# Minibinder variants against a calponin-homology domain protein

The target was a calponin-homology (CH) domain-containing protein, and the binder was a 69-residue helical minibinder. All structures and effects on binding came from computer modelling rather than measurement.

Target sequence: MRVHKISNVNKALHYITSKGVKLVSIGAEEIVDGNAKMTLGMIWTIILRFAIQDISVEETSAKEGLLLWCQRKTAPYKNVNIQNFHISWKDGLGFCALIHRHRPELIDYGKLRKDDPMTNLNTAFDVAEKYLDIPKMLDAEDIVSTLRPDEKAIMTYVSCYYHAFSGKQKVQYHSVTTRPSQASRK

Starting design: MSEEVIKLFKEAVEKLAQTDDREEQQKIMESFLQKVMKVLDEYGVKYDTKLLKIILYALLFFIMFLKRQ

The two are predicted to dock like this:
Amino acid sequence: MRVHKISNVNKALHYITSKGVKLVSIGAEEIVDGNAKMTLGMIWTIILRFAIQDISVEETSAKEGLLLWCQRKTAPYKNVNIQNFHISWKDGLGFCALIHRHRPELIDYGKLRKDDPMTNLNTAFDVAEKYLDIPKMLDAEDIVSTLRPDEKAIMTYVSCYYHAFSGKQKVQYHSVTTRPSQASRK
Amino acid sequence: MSEEVIKLFKEAVEKLAQTDDREEQQKIMESFLQKVMKVLDEYGVKYDTKLLKIILYALLFFIMFLKRQ
Repeated sequence: MRVHKISNVNKALHYITSKGVKLVSIGAEEIVDGNAKMTLGMIWTIILRFAIQDISVEETSAKEGLLLWCQRKTAPYKNVNIQNFHISWKDGLGFCALIHRHRPELIDYGKLRKDDPMTNLNTAFDVAEKYLDIPKMLDAEDIVSTLRPDEKAIMTYVSCYYHAFSGKQKVQYHSVTTRPSQASRK
Repeated sequence: MSEEVIKLFKEAVEKLAQTDDREEQQKIMESFLQKVMKVLDEYGVKYDTKLLKIILYALLFFIMFLKRQ
């Protein structure tokens, strides 16, 4: 219903605000006025609470939990060795493996080559946008050309995959027809 | 400043909720990013444009994701 949709948007915004207020409630309203650096820090805190809170209640534990999740999900993929949220992701195969592990029909993983990171990265970004509703937010050329991609950027993007694959099934919005393309034999 | 950014968030979320068209969604998100950058520029805030985009787009994703719950 229309009223429910509008109410749900406001509830989501209030929920995020209340969680942020609970964490920094003593200083939130006093600090935020006129302090843009604290505003960006609050946005980052909100990301940590909602994007990765199911993994851990602390920032360090959340990073470690998300890394472990990535390692477990990509374990069947011999050409993927995720050890961090920077260099390990440069060839793009980690992103493709996460998608393929959960939705094997979306990526022809066997055709991907480790020595073609541009194709791998763009394949993952395109598929994530089209089928998982994850907006394009990383630039494949930037990742390939940067010696050590920004850890916060990679971790933030990977957390979107975690939530898309760990949440409730949303059968009608992203996958119009569930095919037996999932390797159900696993 | 924070009130202005929150207002822009609410407007972007409302517009995104009204369309399933990917091209329209991309335009809404880019417009939102540009408006937030304008507010930050007016207040003299330094930011990394690429990181700001990632943070803001991920927040839009999570708000829309929570809405579906």

The starting design sat mainly on its third helix. Binder I54, Y57 and A58 gathered around target M137, while binder I55 and L59 lay against target I43 and I47. Further along, binder F61, F62 and F65 covered a patch including target P135, C160 and H163. Salt bridges joined binder K50 to target D142 and binder R68 to target D133.

## 1. Positions 22, 54, 58 and 62

The first mutant combined R to K at position 22, I to L at position 54, A to Y at position 58 and F to Y at position 62. Binder R22 had touched target E129, binder I54 and A58 shared target M137, and binder F62 met target A51, C160 and H163.

The set was predicted to weaken binding, and no reliable pose emerged. Tyrosine may have crowded the alanine's site, though no single swap could be blamed.

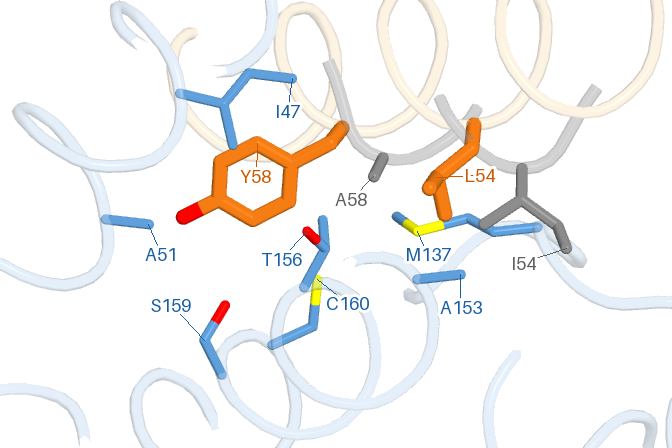
A to Y at position 58 and I to L at position 54 (old side chains gray, new orange), with target M137, A153 and T156 in blue. The close-ups each come from a single predicted structure, whose polar contacts are dashed; the text counts only contacts that most of the models share.

## 2. Positions 13, 54, 57 and 67

The swaps were V to Y at position 13, I to Y at position 54, Y to L at position 57 and K to Y at position 67. Binder I54 and Y57 had flanked target M137, while the other two made little contact.

Predicted binding weakened sharply, and the binder could not be placed with confidence. One possibility was that tyrosine was too bulky for position 54.

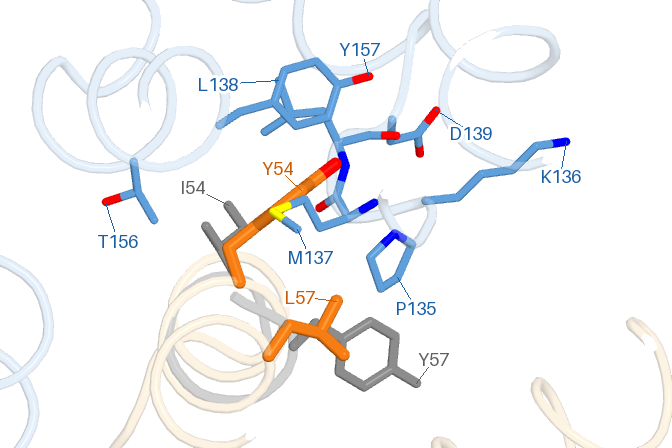
I to Y at position 54 and Y to L at position 57, laid onto the earlier pose near target P135, M137 and T156.

## 3. Positions 10, 61, 67 and 68

This mutant carried K to Y at position 10, F to H at position 61, K to E at position 67 and R to D at position 68. Binder F61 had rested on target D133, I134, P135 and C160, and binder R68 paired with target D133. The other two were largely free.

Together they were predicted to weaken binding greatly, leaving the pose uncertain. A more polar ring and an acid facing target D133 were both plausible causes.

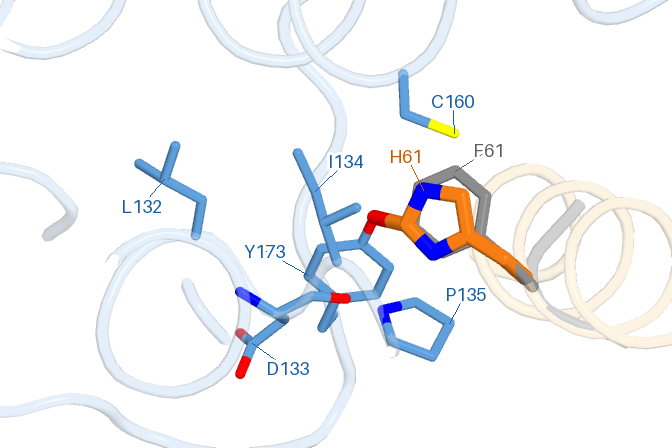
F to H at position 61, near target D133, I134, P135 and C160.

## 4. Positions 29 and 45

M to V at position 29 came with V to L at position 45. The old residues had touched target P135 and A36, respectively.

The pair caused a large predicted loss of binding. No dependable structure explained it, but both swaps kept hydrophobic character, suggesting that shape or helix preference mattered.

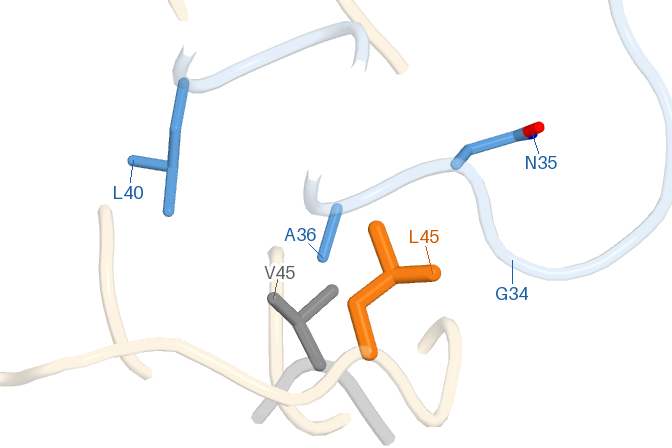
V to L at position 45, near target A36 and L40.

## 5. Position 69

Q to W at position 69 changed the binder's last residue, which had no steady target contact.

This was predicted to weaken binding. The pose was unresolved, and the contacts offered no explanation.

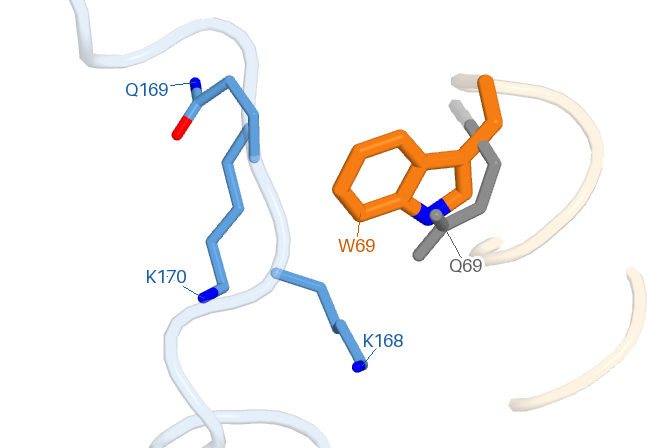
Q to W at position 69, with target K168, Q169 and K170.

## 6. Positions 62 and 63

F to N at position 62 accompanied I to V at position 63. The phenylalanine had nestled among target A51, C160 and H163, and the isoleucine touched target I16.

Modelled binding was much weaker, with no trustworthy pose. Trading an aromatic ring for a small polar amide probably cost hydrophobic packing, although this mutant did not separate the swaps.

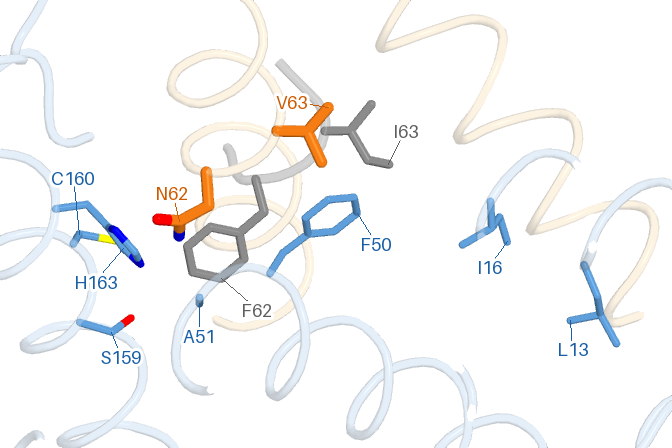
F to N at position 62 and I to V at position 63, near target I16, A51, C160 and H163.

## 7. Position 58

A to G at position 58 removed a methyl group that had rested on target M137.

That alone was predicted to weaken binding greatly, so the starting design remained the best design so far. The pose was uncertain, but glycine likely left a gap or loosened the binder's main helix.

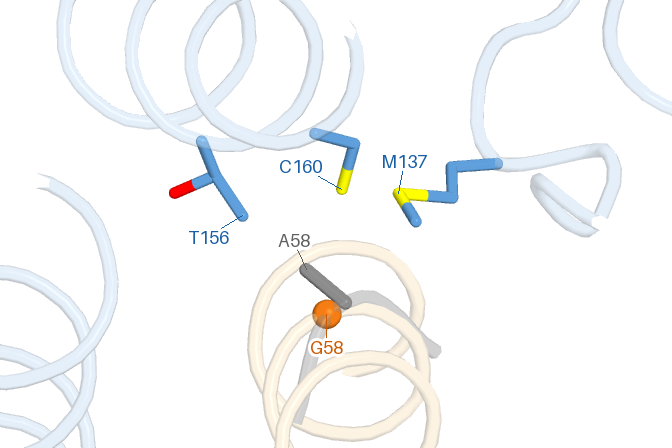
A to G at position 58, near target M137, T156 and C160.

## 8. Position 54

I to V at position 54 shortened a side chain that had touched target M137, L138, A153 and T156.

The swap was predicted to strengthen binding greatly and was carried forward. The pose shifted, and valine kept all those contacts except target L138. A slightly smaller hydrophobic group may have let the helix settle more comfortably.

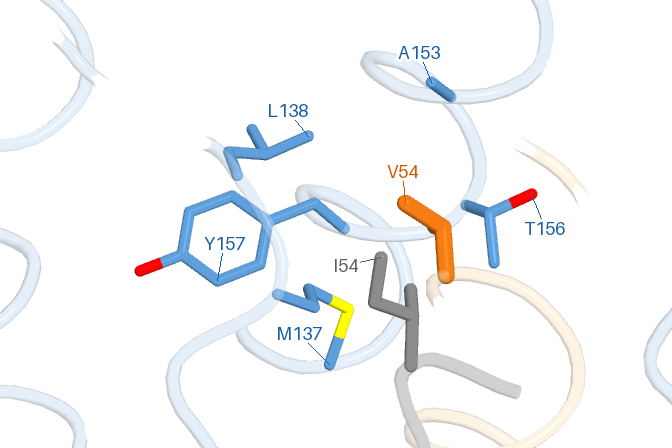
I to V at position 54, among target M137, L138, A153 and T156.

## 9. Positions 29 and 65

M to L at position 29 was paired with F to R at position 65. In the best design so far, the methionine touched target P135, and the phenylalanine touched target H163 and A164.

Predicted binding strengthened, and both swaps were kept. In a shifted pose, both residues retained those contacts, and binder K53 reached target M137. Binder R65 added hydrogen bonds to target H163 and the backbone of target A164. Arginine's ability to both pack and donate hydrogen bonds may have helped, but neither swap was isolated.

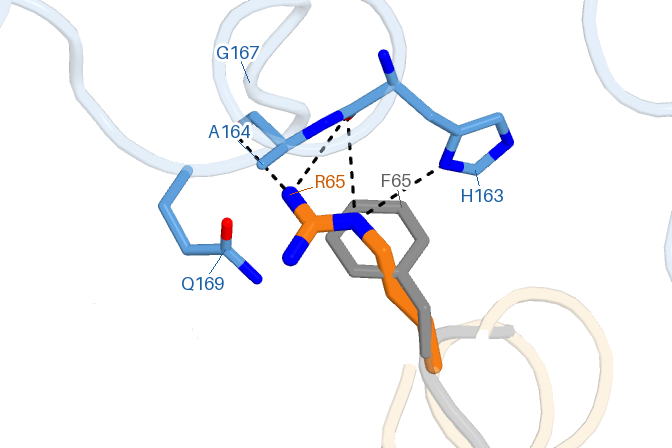
F to R at position 65 near target H163 and A164, with the old binder laid onto the new pose.

## 10. Positions 26 and 40

The swaps were Q to R at position 26 and L to F at position 40. The glutamine had grazed target E129 and K136, and the leucine had no lasting contact.

Predicted binding hardly changed, and neither was kept. The pose shifted, with binder F40 meeting target W44 and I47. Binder R26 formed a salt bridge with target E129 but approached positively charged target K136, so attraction and repulsion may have offset each other.

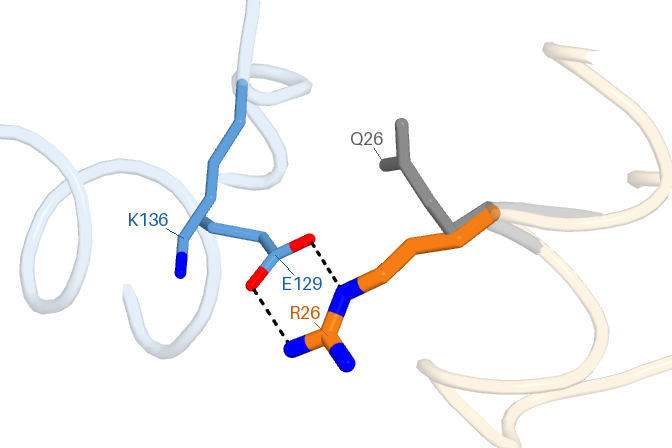
Q to R at position 26 near target E129 and K136, with the old binder laid onto the new pose.

## 11. Position 2

S to E at position 2 replaced a serine that had touched target I31 and hydrogen-bonded to the backbone of target I31 and V32.

The mutant was predicted to bind about as well and was set aside. Glutamate made no steady contact, and binder R65 lost a hydrogen bond to target H163. These bonds apparently contributed little.

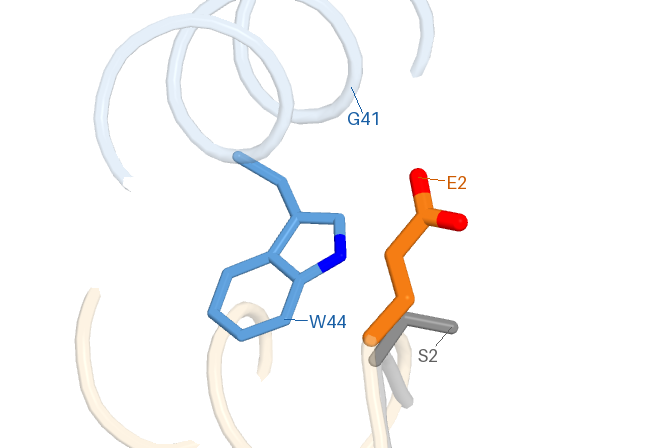
S to E at position 2, with target G41 and W44 and the old binder overlaid on the new pose.

## 12. Position 6

I to K at position 6 put a charge where isoleucine had touched target V9.

Computed binding stayed level, and the swap was dropped. Lysine found no regular partner, and binder R65 lost its packing against target A164. The isoleucine contact seemed peripheral.

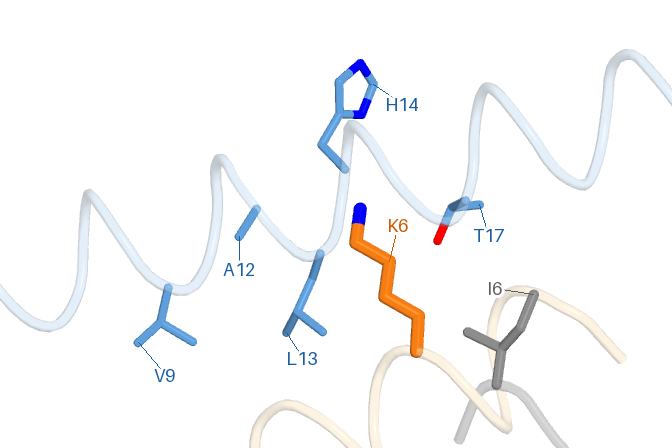
I to K at position 6, with target V9, A12 and L13.

## 13. Positions 1 and 69

M to E at position 1 and Q to K at position 69 altered both ends of the binder. Only the methionine had a steady contact, with target A36.

No appreciable change in binding was predicted, and neither swap was retained. The pose shifted, both ends were free, and binder R65 again lost its packing on target A164. The ends appeared to tolerate charge.

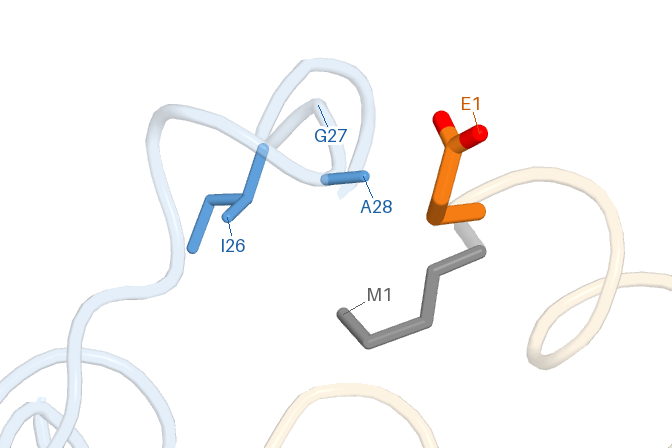
M to E at position 1, with target I26, G27 and A28 and the old binder overlaid on the new pose.

## 14. Positions 26, 46, 66 and 67

This mutant combined Q to R at position 26, K to A at position 46, L to K at position 66 and K to I at position 67. Binder L66 had lain against target K19 and F50. Binder Q26 grazed target E129 and K136, binder K67 grazed target Y15, and binder K46 had no steady partner.

The combination was predicted to strengthen binding and became the best design so far. As the pose shifted, binder I67 settled on target N8 and A12, and binder R26 again paired with target E129 near target K136. Binder A46 and K66 only brushed target A36 and Y15, respectively, and binder R65 stopped packing on target A164. The new isoleucine packing was a plausible contributor, but the gain belonged to the whole set.

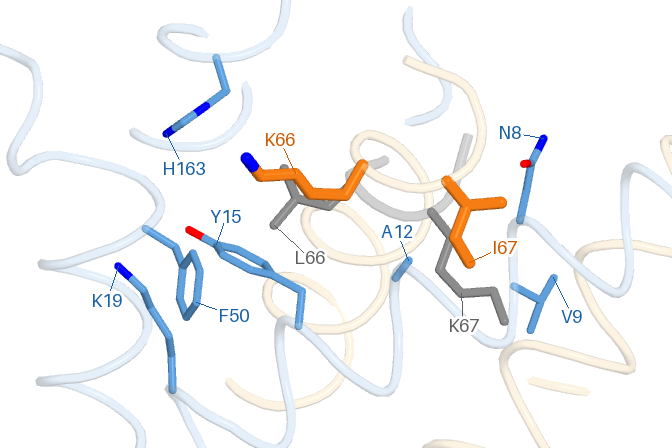
L to K at position 66 and K to I at position 67, near target N8, A12, Y15, K19 and F50.

## 15. Positions 54 and 65

V to G at position 54 came with R to F at position 65. The valine had touched target M137, A153 and T156, while the arginine leaned on target H163 and hydrogen-bonded to its backbone.

Predicted binding fell steeply. In an altered pose, glycine scarcely reached target M137 and phenylalanine only skimmed target H163. Lost packing at either site, or glycine's flexibility, could have been responsible.

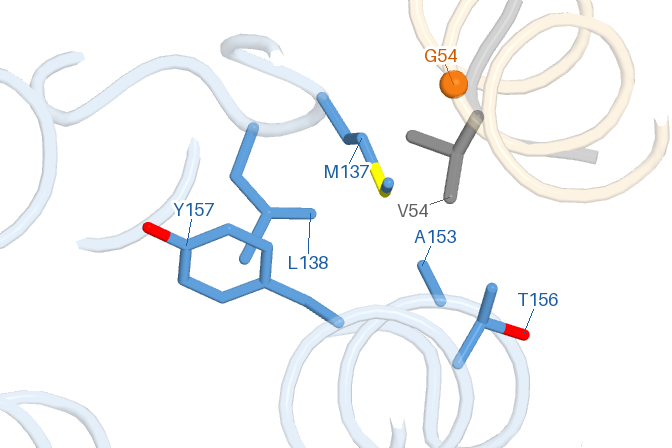
V to G at position 54, among target M137, A153 and T156.

## 16. Position 61

F to I at position 61 replaced the ring that had spanned target D133, I134, P135 and C160.

This swap was predicted to weaken binding. Isoleucine reached only target I134 and P135, and binder A58 lost contact with target M137. The site seemed to need the reach of a flat ring.

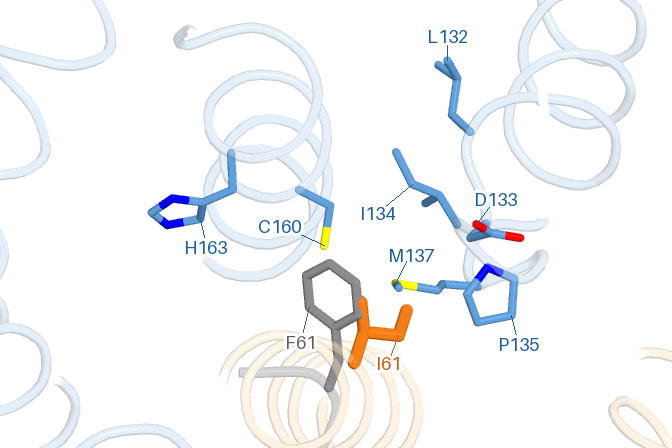
F to I at position 61, near target I134, P135, M137 and C160.

## 17. Position 63

I to V at position 63 trimmed a side chain that had touched target I16.

Predicted binding was essentially unchanged, and the swap was not adopted. Valine kept the contact, which suggested that the loss in mutant 6 came mainly from position 62, although the background differed.

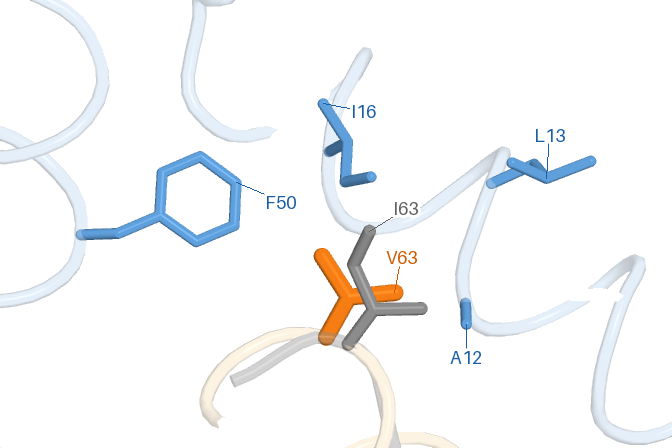
I to V at position 63, near target L13, I16 and F50.

## The final design and what the target favored

Mutant 14 was the best overall and was predicted to bind far more strongly than the start. It differed by binder R26, L29, A46, V54, R65, K66 and I67, and its interface was modelled with confidence.

Final design: MSEEVIKLFKEAVEKLAQTDDREEQRKILESFLQKVMKVLDEYGVAYDTKLLKVILYALLFFIMRKIRQ

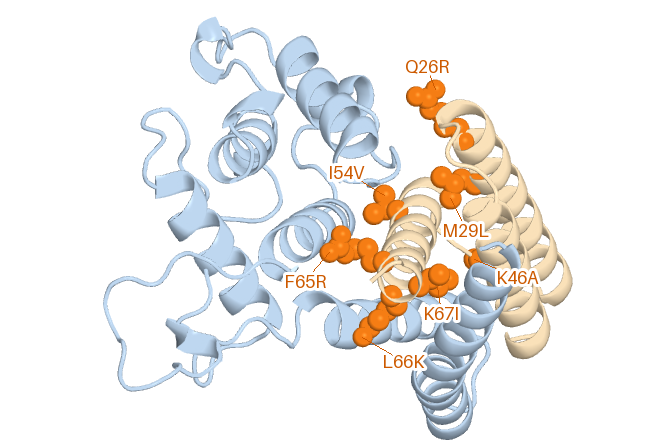
The final complex, with the target pale blue, the binder pale orange and side chains that differ from the start as orange spheres.

The predictions favored a closely fitted hydrophobic face on the binder's third helix. Beside target M137, small side chains did best: valine at position 54 and alanine at position 58. Every mutant that introduced glycine or a larger residue at either site fared worse, though most carried other swaps. Phenylalanine was preferred at position 61, against target P135 and C160, and probably at position 62, against target A51 and H163. Position 63 accepted isoleucine or valine.

Around this core, the favored combinations placed leucine at position 29 against target P135, arginine at position 65 beside target H163, and isoleucine at position 67 against target N8 and A12. Charges were tolerated at binder positions 1, 2, 6 and 69. The predictions argued against tryptophan at position 69 and, above all, against crowding the core, hollowing it out or making it more polar.